Nanobody variants against a bacterial DUF4440 domain-containing protein

Our target is a bacterial DUF4440 domain-containing protein: MSARDFINAYETALGTQNWASVAPLISEQAIVIFSNGALHAGKDAVRTAYERNFQAIQNETYQISNVRWLSETADSASYVFEFHWSGFIEGQPASGSGRGTTVLAREGNHWRLVGEHLGPKT

Here is the starting nanobody, numbered sequentially along its chain: EVQLVESGGGLVQPGGSLTLSCAASGFSIIFYTMAWYRQAPGKKRELVAGIDIDGSTNYMDSVKGRFTISRDNAKNSVYLQMNSLRAEDTAVYYCAAELEMYPGLRYWGQGTLVTVSS

In silico complex, binder last:
């Protein structure tokens, strides 16, 4: 699996809304910052935050687009992207978009997310 | 339908206290960061106090030590205790709920007026 294959795997895993599918893609030392500035450090904290989002949004889809690679080496990679999500909150349609930065590291034979920061487009 | 309804505003003398309440309906606040904003006439809306899902709080500098935000998830409600009120605190106060992961999804209340005057 290359660093570039990570993006499709991550989208697919998030689409399951199941941490068991997402967990293999997340480093034990991952740090994720959500769009409101909330920082979640370590895989346990990231799990709690993602599972909370899975409960808040029903039937969520999450799509990554307009990827621009900042670096790509044998052991690390980083990219900037746009995202679009849609789903249902309390039975009402909801959707939105934003921008993010993701940092990947190679851990053994697996590419894993070590950092991600989500935010608004403007 | 999603609603946030503020109450507890009114006229109060400088140095006085008020407790604002925000009752949520149509959704559960347990998945949301909750906040109080205020807007004085001719000014932009500004964040006053926030409280995260885990109970961690933040405050604008001018209200630290005077205002306290709290949440009661069982009552689906958020509160702002305002002490040592000053004329500069006069504003319409708005309750807000926002998801933490994604930008732009925020629910707003209608606001409650606080007037601090002799």
């Amino acid at each position: 699996m290359s660093a570039r294959d990570f993006i499709n795997a991550y989208e697919t895993a998030l689409g399951t809304q199941n941490w068991a599918s997402v967990a293999p893609l997340i480093s034990e030392q991952a740090i994720v910052i959500f769009s409101n500035g909330a920082l979640h450090a370590g895989k346990d904290a990231v799990r709690t935050a993602y599972e909370r989002n899975f409960q808040a949004i029903q039937n969520e889809t999450y799509q990554i687009s307009n990827v621009r690679w900042l670096s790509e080496t044998a052991d690390s990679a980083s990219y900037v992207f746009e995202f679009h999500w849609s789903g249902f909150i309390e039975g009402q349609p909801a959707s939105g978009s934003g921008r993010g930065t993701t940092v990947l590291a190679r851990e053994g034979n697996h590419w894993r997310l070590v950092g991600e920061h989500l935010g608004p487009k403007t | 339908e999603v609603q946030l309804v503020e109450s507890g505003g009114g006229l109060v003398q400088p140095g006085g206290s008020l407790t604002l309440s925000c009752a949520a309906s149509g959704f559960s606040i347990i998945f949301y960061t909750m906040a109080w904003y205020r807007q004085a006439p001719g000014k932009k809306r500004e964040l006053v106090a926030g409280i995260d899902i885990d109970g961690s709080t933040n405050y604008m500098d001018s209200v630290k030590g005077r205002f306290t935000i709290s949440r009661d998830n069982a009552k689906n409600s958020v509160y702002l205790q305002m002490n040592s009120l000053r004329a500069e605190d006069t504003a319409v106060y708005y309750c807000a709920a926002e998801l933490e992961m994604y930008p732009g999804l925020r629910y707003w209340g209608q606001g409650t007026l606080v007037t601090v005057s002799s």

Every structure and every verdict on binding comes from a prediction, not a measurement.

We begin with two swaps in the binder's CDR3, M to Y at position 101 and Y to V at position 102. M101 lies against target F34, N53 and L118, while Y102 nestles among target I57, Y62, F83 and W85 and hydrogen-bonds to E60. The pair scores far below the start, which remains the running best. No reliable pose emerges. Valine lacks both ring and hydroxyl, but either swap could be responsible.

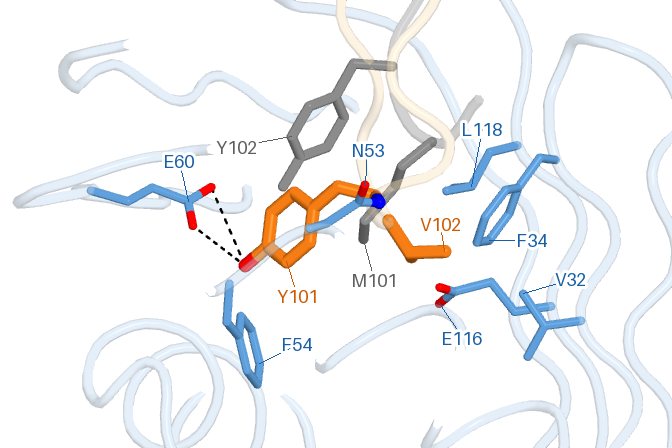
M to Y at position 101 and Y to V at 102, old side chains gray and new orange, with target F34, N53 and E60 in blue. Throughout, dashed lines are the polar contacts of just the one model drawn; the description keeps to bonds found in a majority of the models.

Next come P to Q at position 103 and Y to Q at position 107. The proline touches target S35, F83, G119 and P120; the tyrosine grazes I89. This step is predicted to be harmful. The binder's placement is uncertain, though two polar replacements may weaken nonpolar packing.

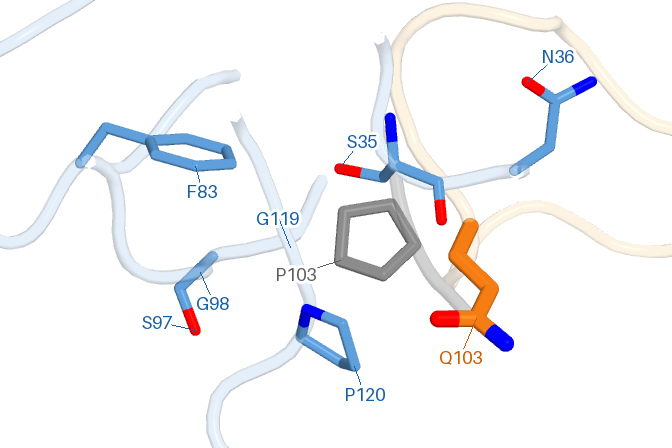
P to Q at position 103, near target S35, F83 and P120.

Now take M to L at position 101 alone, where methionine meets target F34, N53 and L118. It scores far below the running best. We get no trustworthy pose, but branched leucine may not fit where flexible methionine does.

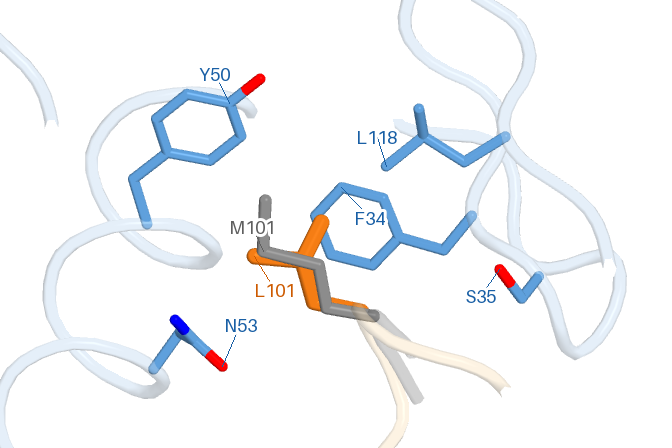
M to L at position 101, beside target F34, N53 and L118.

Next door, we try E to L at position 100. Glutamate forms a salt bridge with target R52, a hydrogen bond with H40, and backbone bonds with S35 and N36. The swap is predicted to be very harmful. The complex is uncertain; perhaps this partly polar site suits leucine poorly.

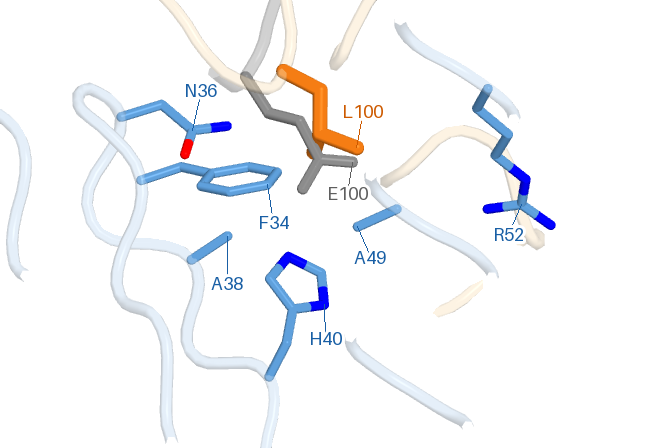
E to L at position 100, with target N36, H40 and R52.

Over in CDR2, I to A at position 53 shortens a side chain resting against target R52. This scores above the start and becomes the running best. Alanine still touches that arginine, and binder F31 now reaches it too, although binder L105 leaves target W85. The smaller residue may give the arginine room to settle.

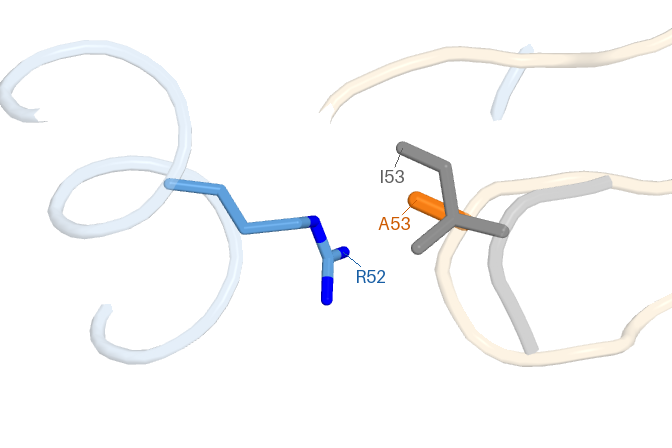
I to A at position 53, facing target R52.

From there we make A to F at position 53, beside target R52, and M to F at position 101, against target F34, N53 and L118. Together they score far below the running best. Both rings keep those contacts, and F101 adds target Y50, but binder T33 loses its hydrogen bond to target N36. Extra bulk at either site may shift the fit.

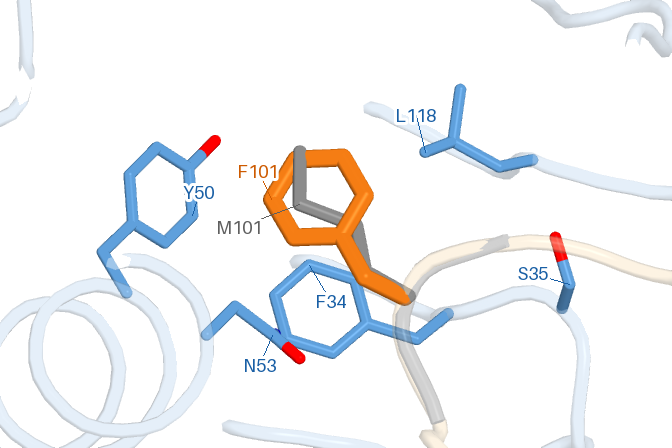
M to F at position 101, among target F34, Y50 and L118.

Consider Y to W at position 102 with P to V at position 103. The tyrosine bonds to target E60, and both residues touch target F83. The combination is predicted to be strongly harmful. Without a dependable pose, we can only suspect the missing hydroxyl, the larger ring or a looser loop.

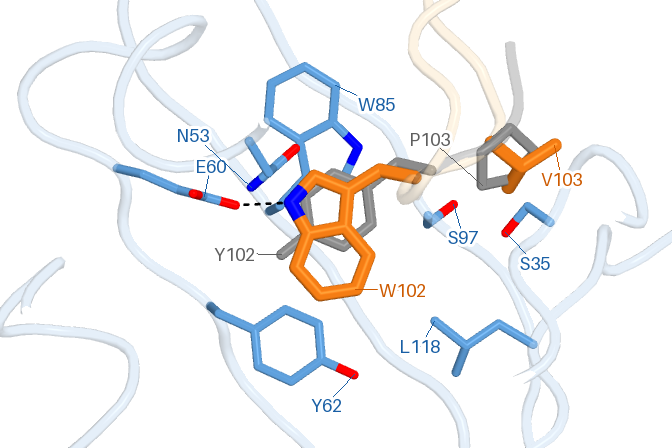
Y to W at position 102 and P to V at 103, near target S35, E60 and W85.

Another step pairs F to Y at position 27, in CDR1, with E to W at position 100. F27 touches target E90, while E100 lies along target F34, S35 and N36. This scores far below the running best, and the binder cannot be placed reliably. Tryptophan might disturb the backbone pairing, though its effect is not isolated.

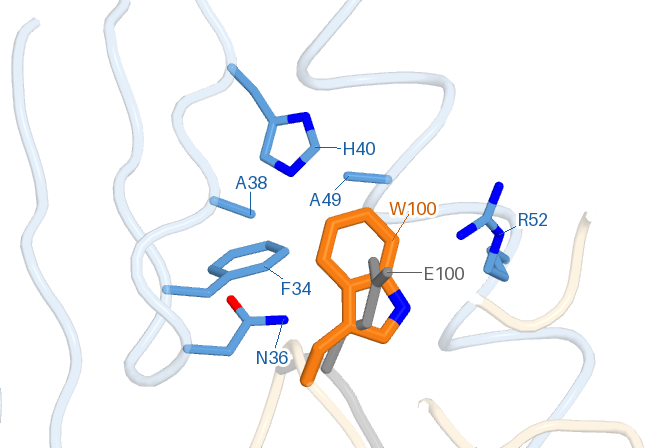
E to W at position 100, beside target F34, N36 and R52.

What about P to H at position 103 alone? Proline, remember, contacts target S35, F83, G119 and P120. The swap is predicted to be very harmful. Histidine merely brushes S35, and binder L99 loses target W85. Although binder E100 gains contacts, they apparently cannot replace the fit of proline's compact, rigid ring.

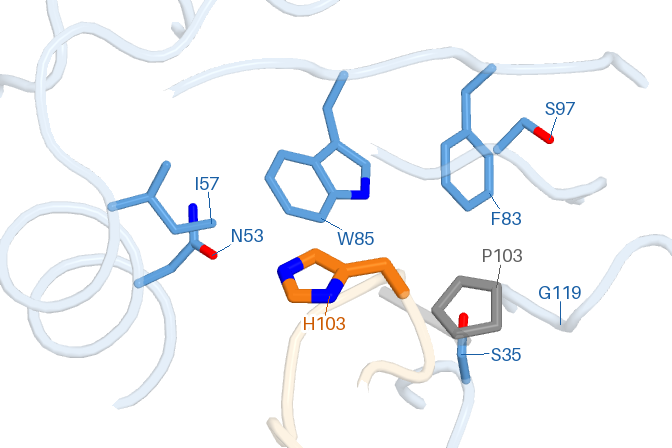
P to H at position 103, with target S35, F83 and G119.

We now combine S to T at position 28, which skims target E90, with M to Y at position 101, against target F34, N53 and L118. The result scores below the running best. Threonine stays peripheral, tyrosine adds target Y50, and binder L99 loses target W85. The ring may displace the loop, though threonine could contribute.

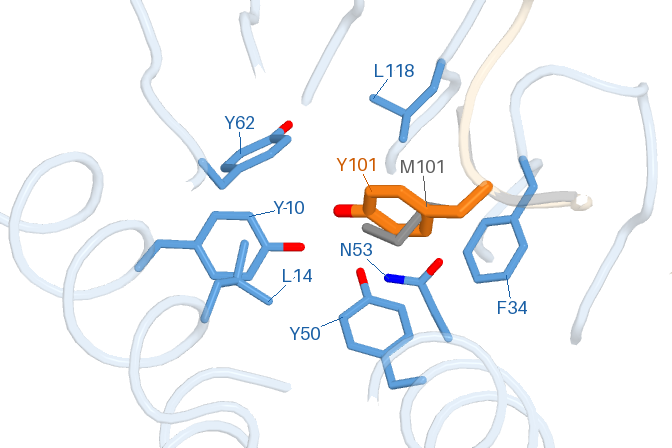
M to Y at position 101, among target F34, Y50 and L118.

In CDR1, we try Y to F at position 32 and T to A at position 33. The tyrosine hardly reaches target I89, and the threonine hydrogen-bonds to target N36. This step is predicted to be helpful, and both swaps carry forward. Alanine gives up that bond, but binder F32 and L99 now sit against target I89. Better hydrophobic packing may outweigh the loss, though neither swap can take sole credit.

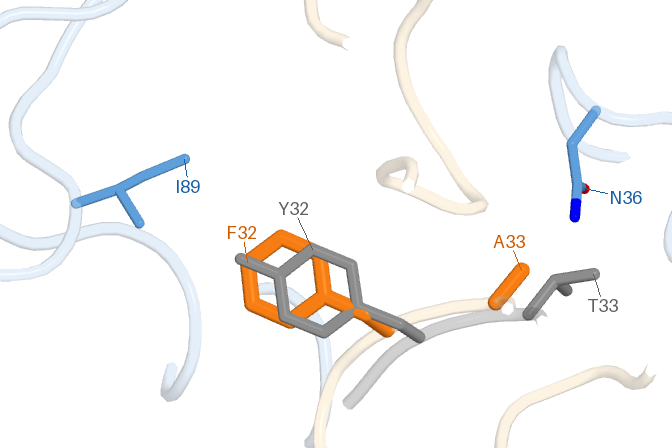
Y to F at position 32 and T to A at 33, with target N36 and I89.

On this background comes M to F at position 101 by itself. Methionine here touches target F34, Y50, N53 and L118. Phenylalanine scores far below the running best. It keeps the same neighbors and backbone bonds, while binder F32 loses target I89. The contacts hardly explain so large a drop; a rigid ring may strain the fit.

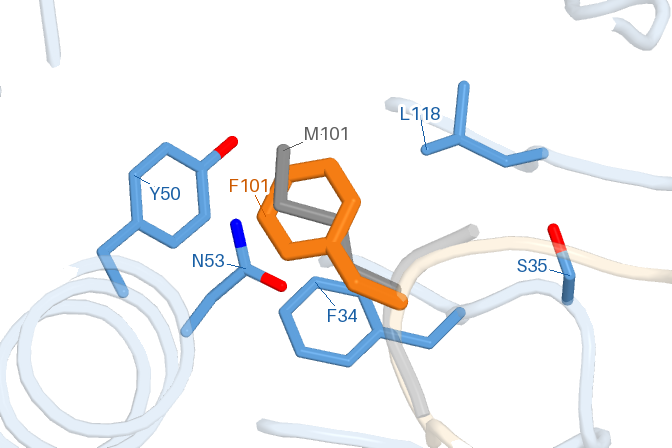
M to F at position 101, near target F34, Y50 and N53.

Now we make E to Q at position 100 and L to Y at position 105. Glutamate has its salt bridge to target R52, and leucine touches target W85. The pair scores above the running best and takes its place. Glutamine loses the salt bridge and a contact with target F34 but retains the backbone bonds. Tyrosine spreads across target W85, I89 and A94. Binder V2 gains target E90, binder Y107 gains target I89, and binder F32 moves from target I89 to A56. Broader coverage plausibly helps, but we cannot separate the swaps.

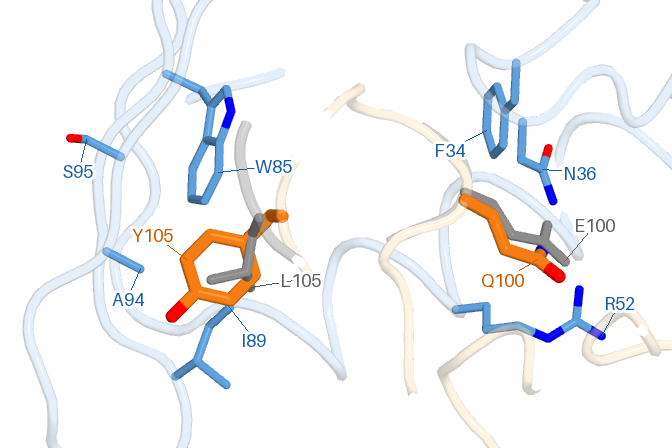
E to Q at position 100 and L to Y at 105, with target N36, R52, W85 and I89.

Then come F to W at position 32, which touches target A56, and L to A at position 99, which spans target I57, W85 and I89. These are predicted to be very harmful together. Tryptophan reaches I89 instead, and alanine makes no lasting contact, probably leaving a hydrophobic gap.

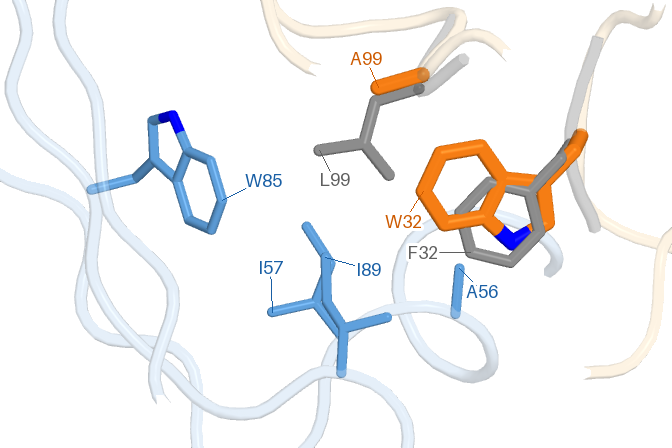
F to W at position 32 and L to A at 99, near target A56, I57, W85 and I89.

Take F to H at position 31 with P to F at position 103. F31 leans on the target helix at R52, Q55 and A56, while P103 meets target S35, F83, G119 and P120. This variant scores far below the running best. Histidine gains a hydrogen bond to Q55 but loses R52, phenylalanine retains only P120, and binder D52 loses its bond to target N36. As earlier, replacing proline is a likely cost.

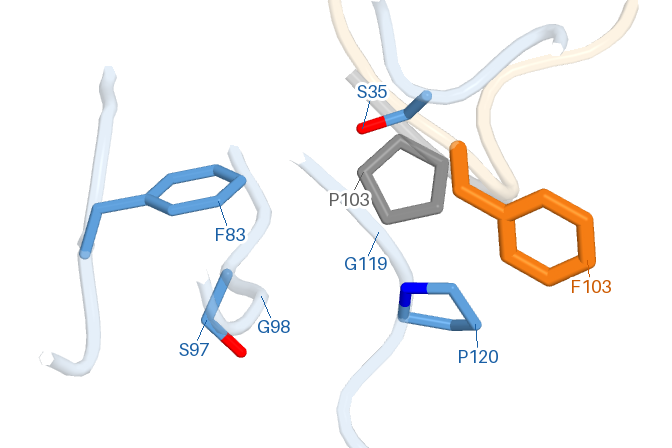
P to F at position 103, beside target S35, F83 and P120.

We turn to Q to V at position 100, whose backbone pairs with target S35 and N36, and Y to S at position 102, among target E60, Y62, F83 and W85. The step is predicted to be severely harmful and yields no convincing pose. Serine is probably too short to fill tyrosine's site, and valine may add to the damage.

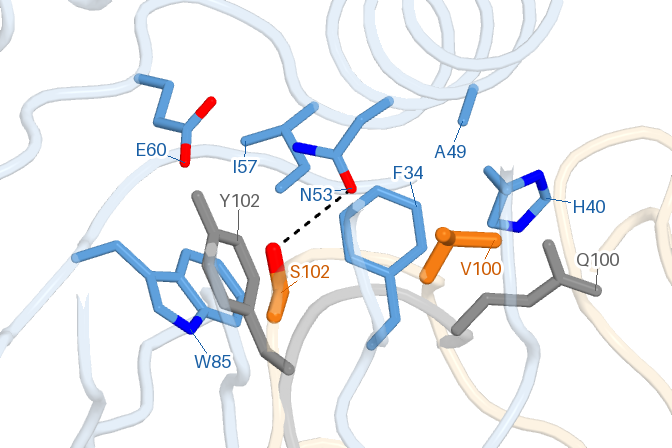
Q to V at position 100 and Y to S at 102, with target F34, E60 and W85.

Now consider L to F at position 99, against target I57, W85 and I89, and M to Q at position 101, against target F34, N53 and L118. They score far below the running best. Phenylalanine leaves W85 and I89 for N53 and A56, while glutamine hydrogen-bonds to N53 but loses L118. The added bond apparently does not repay the lost hydrophobic packing.

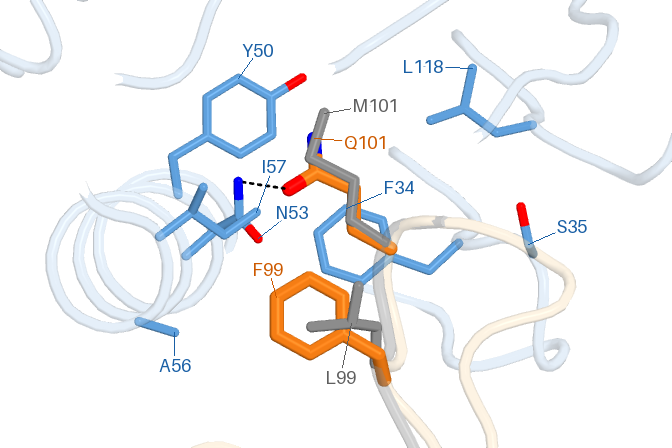
L to F at position 99 and M to Q at 101, near target N53, A56, I57 and L118.

The best design overall therefore carries F32, A33, A53, Q100 and Y105. It scores far above the start, with a confidently predicted interface: EVQLVESGGGLVQPGGSLTLSCAASGFSIIFFAMAWYRQAPGKKRELVAGIDADGSTNYMDSVKGRFTISRDNAKNSVYLQMNSLRAEDTAVYYCAAELQMYPGYRYWGQGTLVTVSS

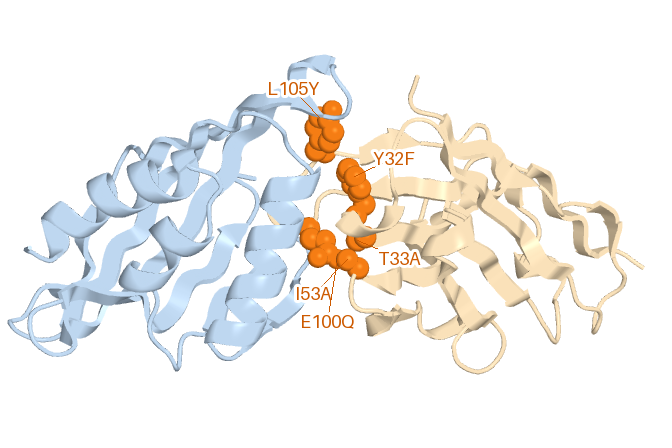
The whole final complex, target pale blue and binder pale orange, with side chains that differ from the start as orange spheres.

So what does this target want? The predictions favor a CDR3 whose backbone pairs with target S35 and N36. They favor flexible methionine at binder position 101 against target F34 and L118, tyrosine at 102 to fill the aromatic site and bond to target E60, and compact proline at 103. Position 100 appears to suit polar glutamate or glutamine, so its charge seems dispensable.

Around that core, the favored design covers target W85 and I89 with binder L99 and Y105, and meets the target helix with binder F31, F32 and a small A53. The predictions argue against leucine or rings at 101, hydrophobic residues at 100, and replacing L99, Y102 or P103, although the evidence at 99 and 102 comes only from paired swaps.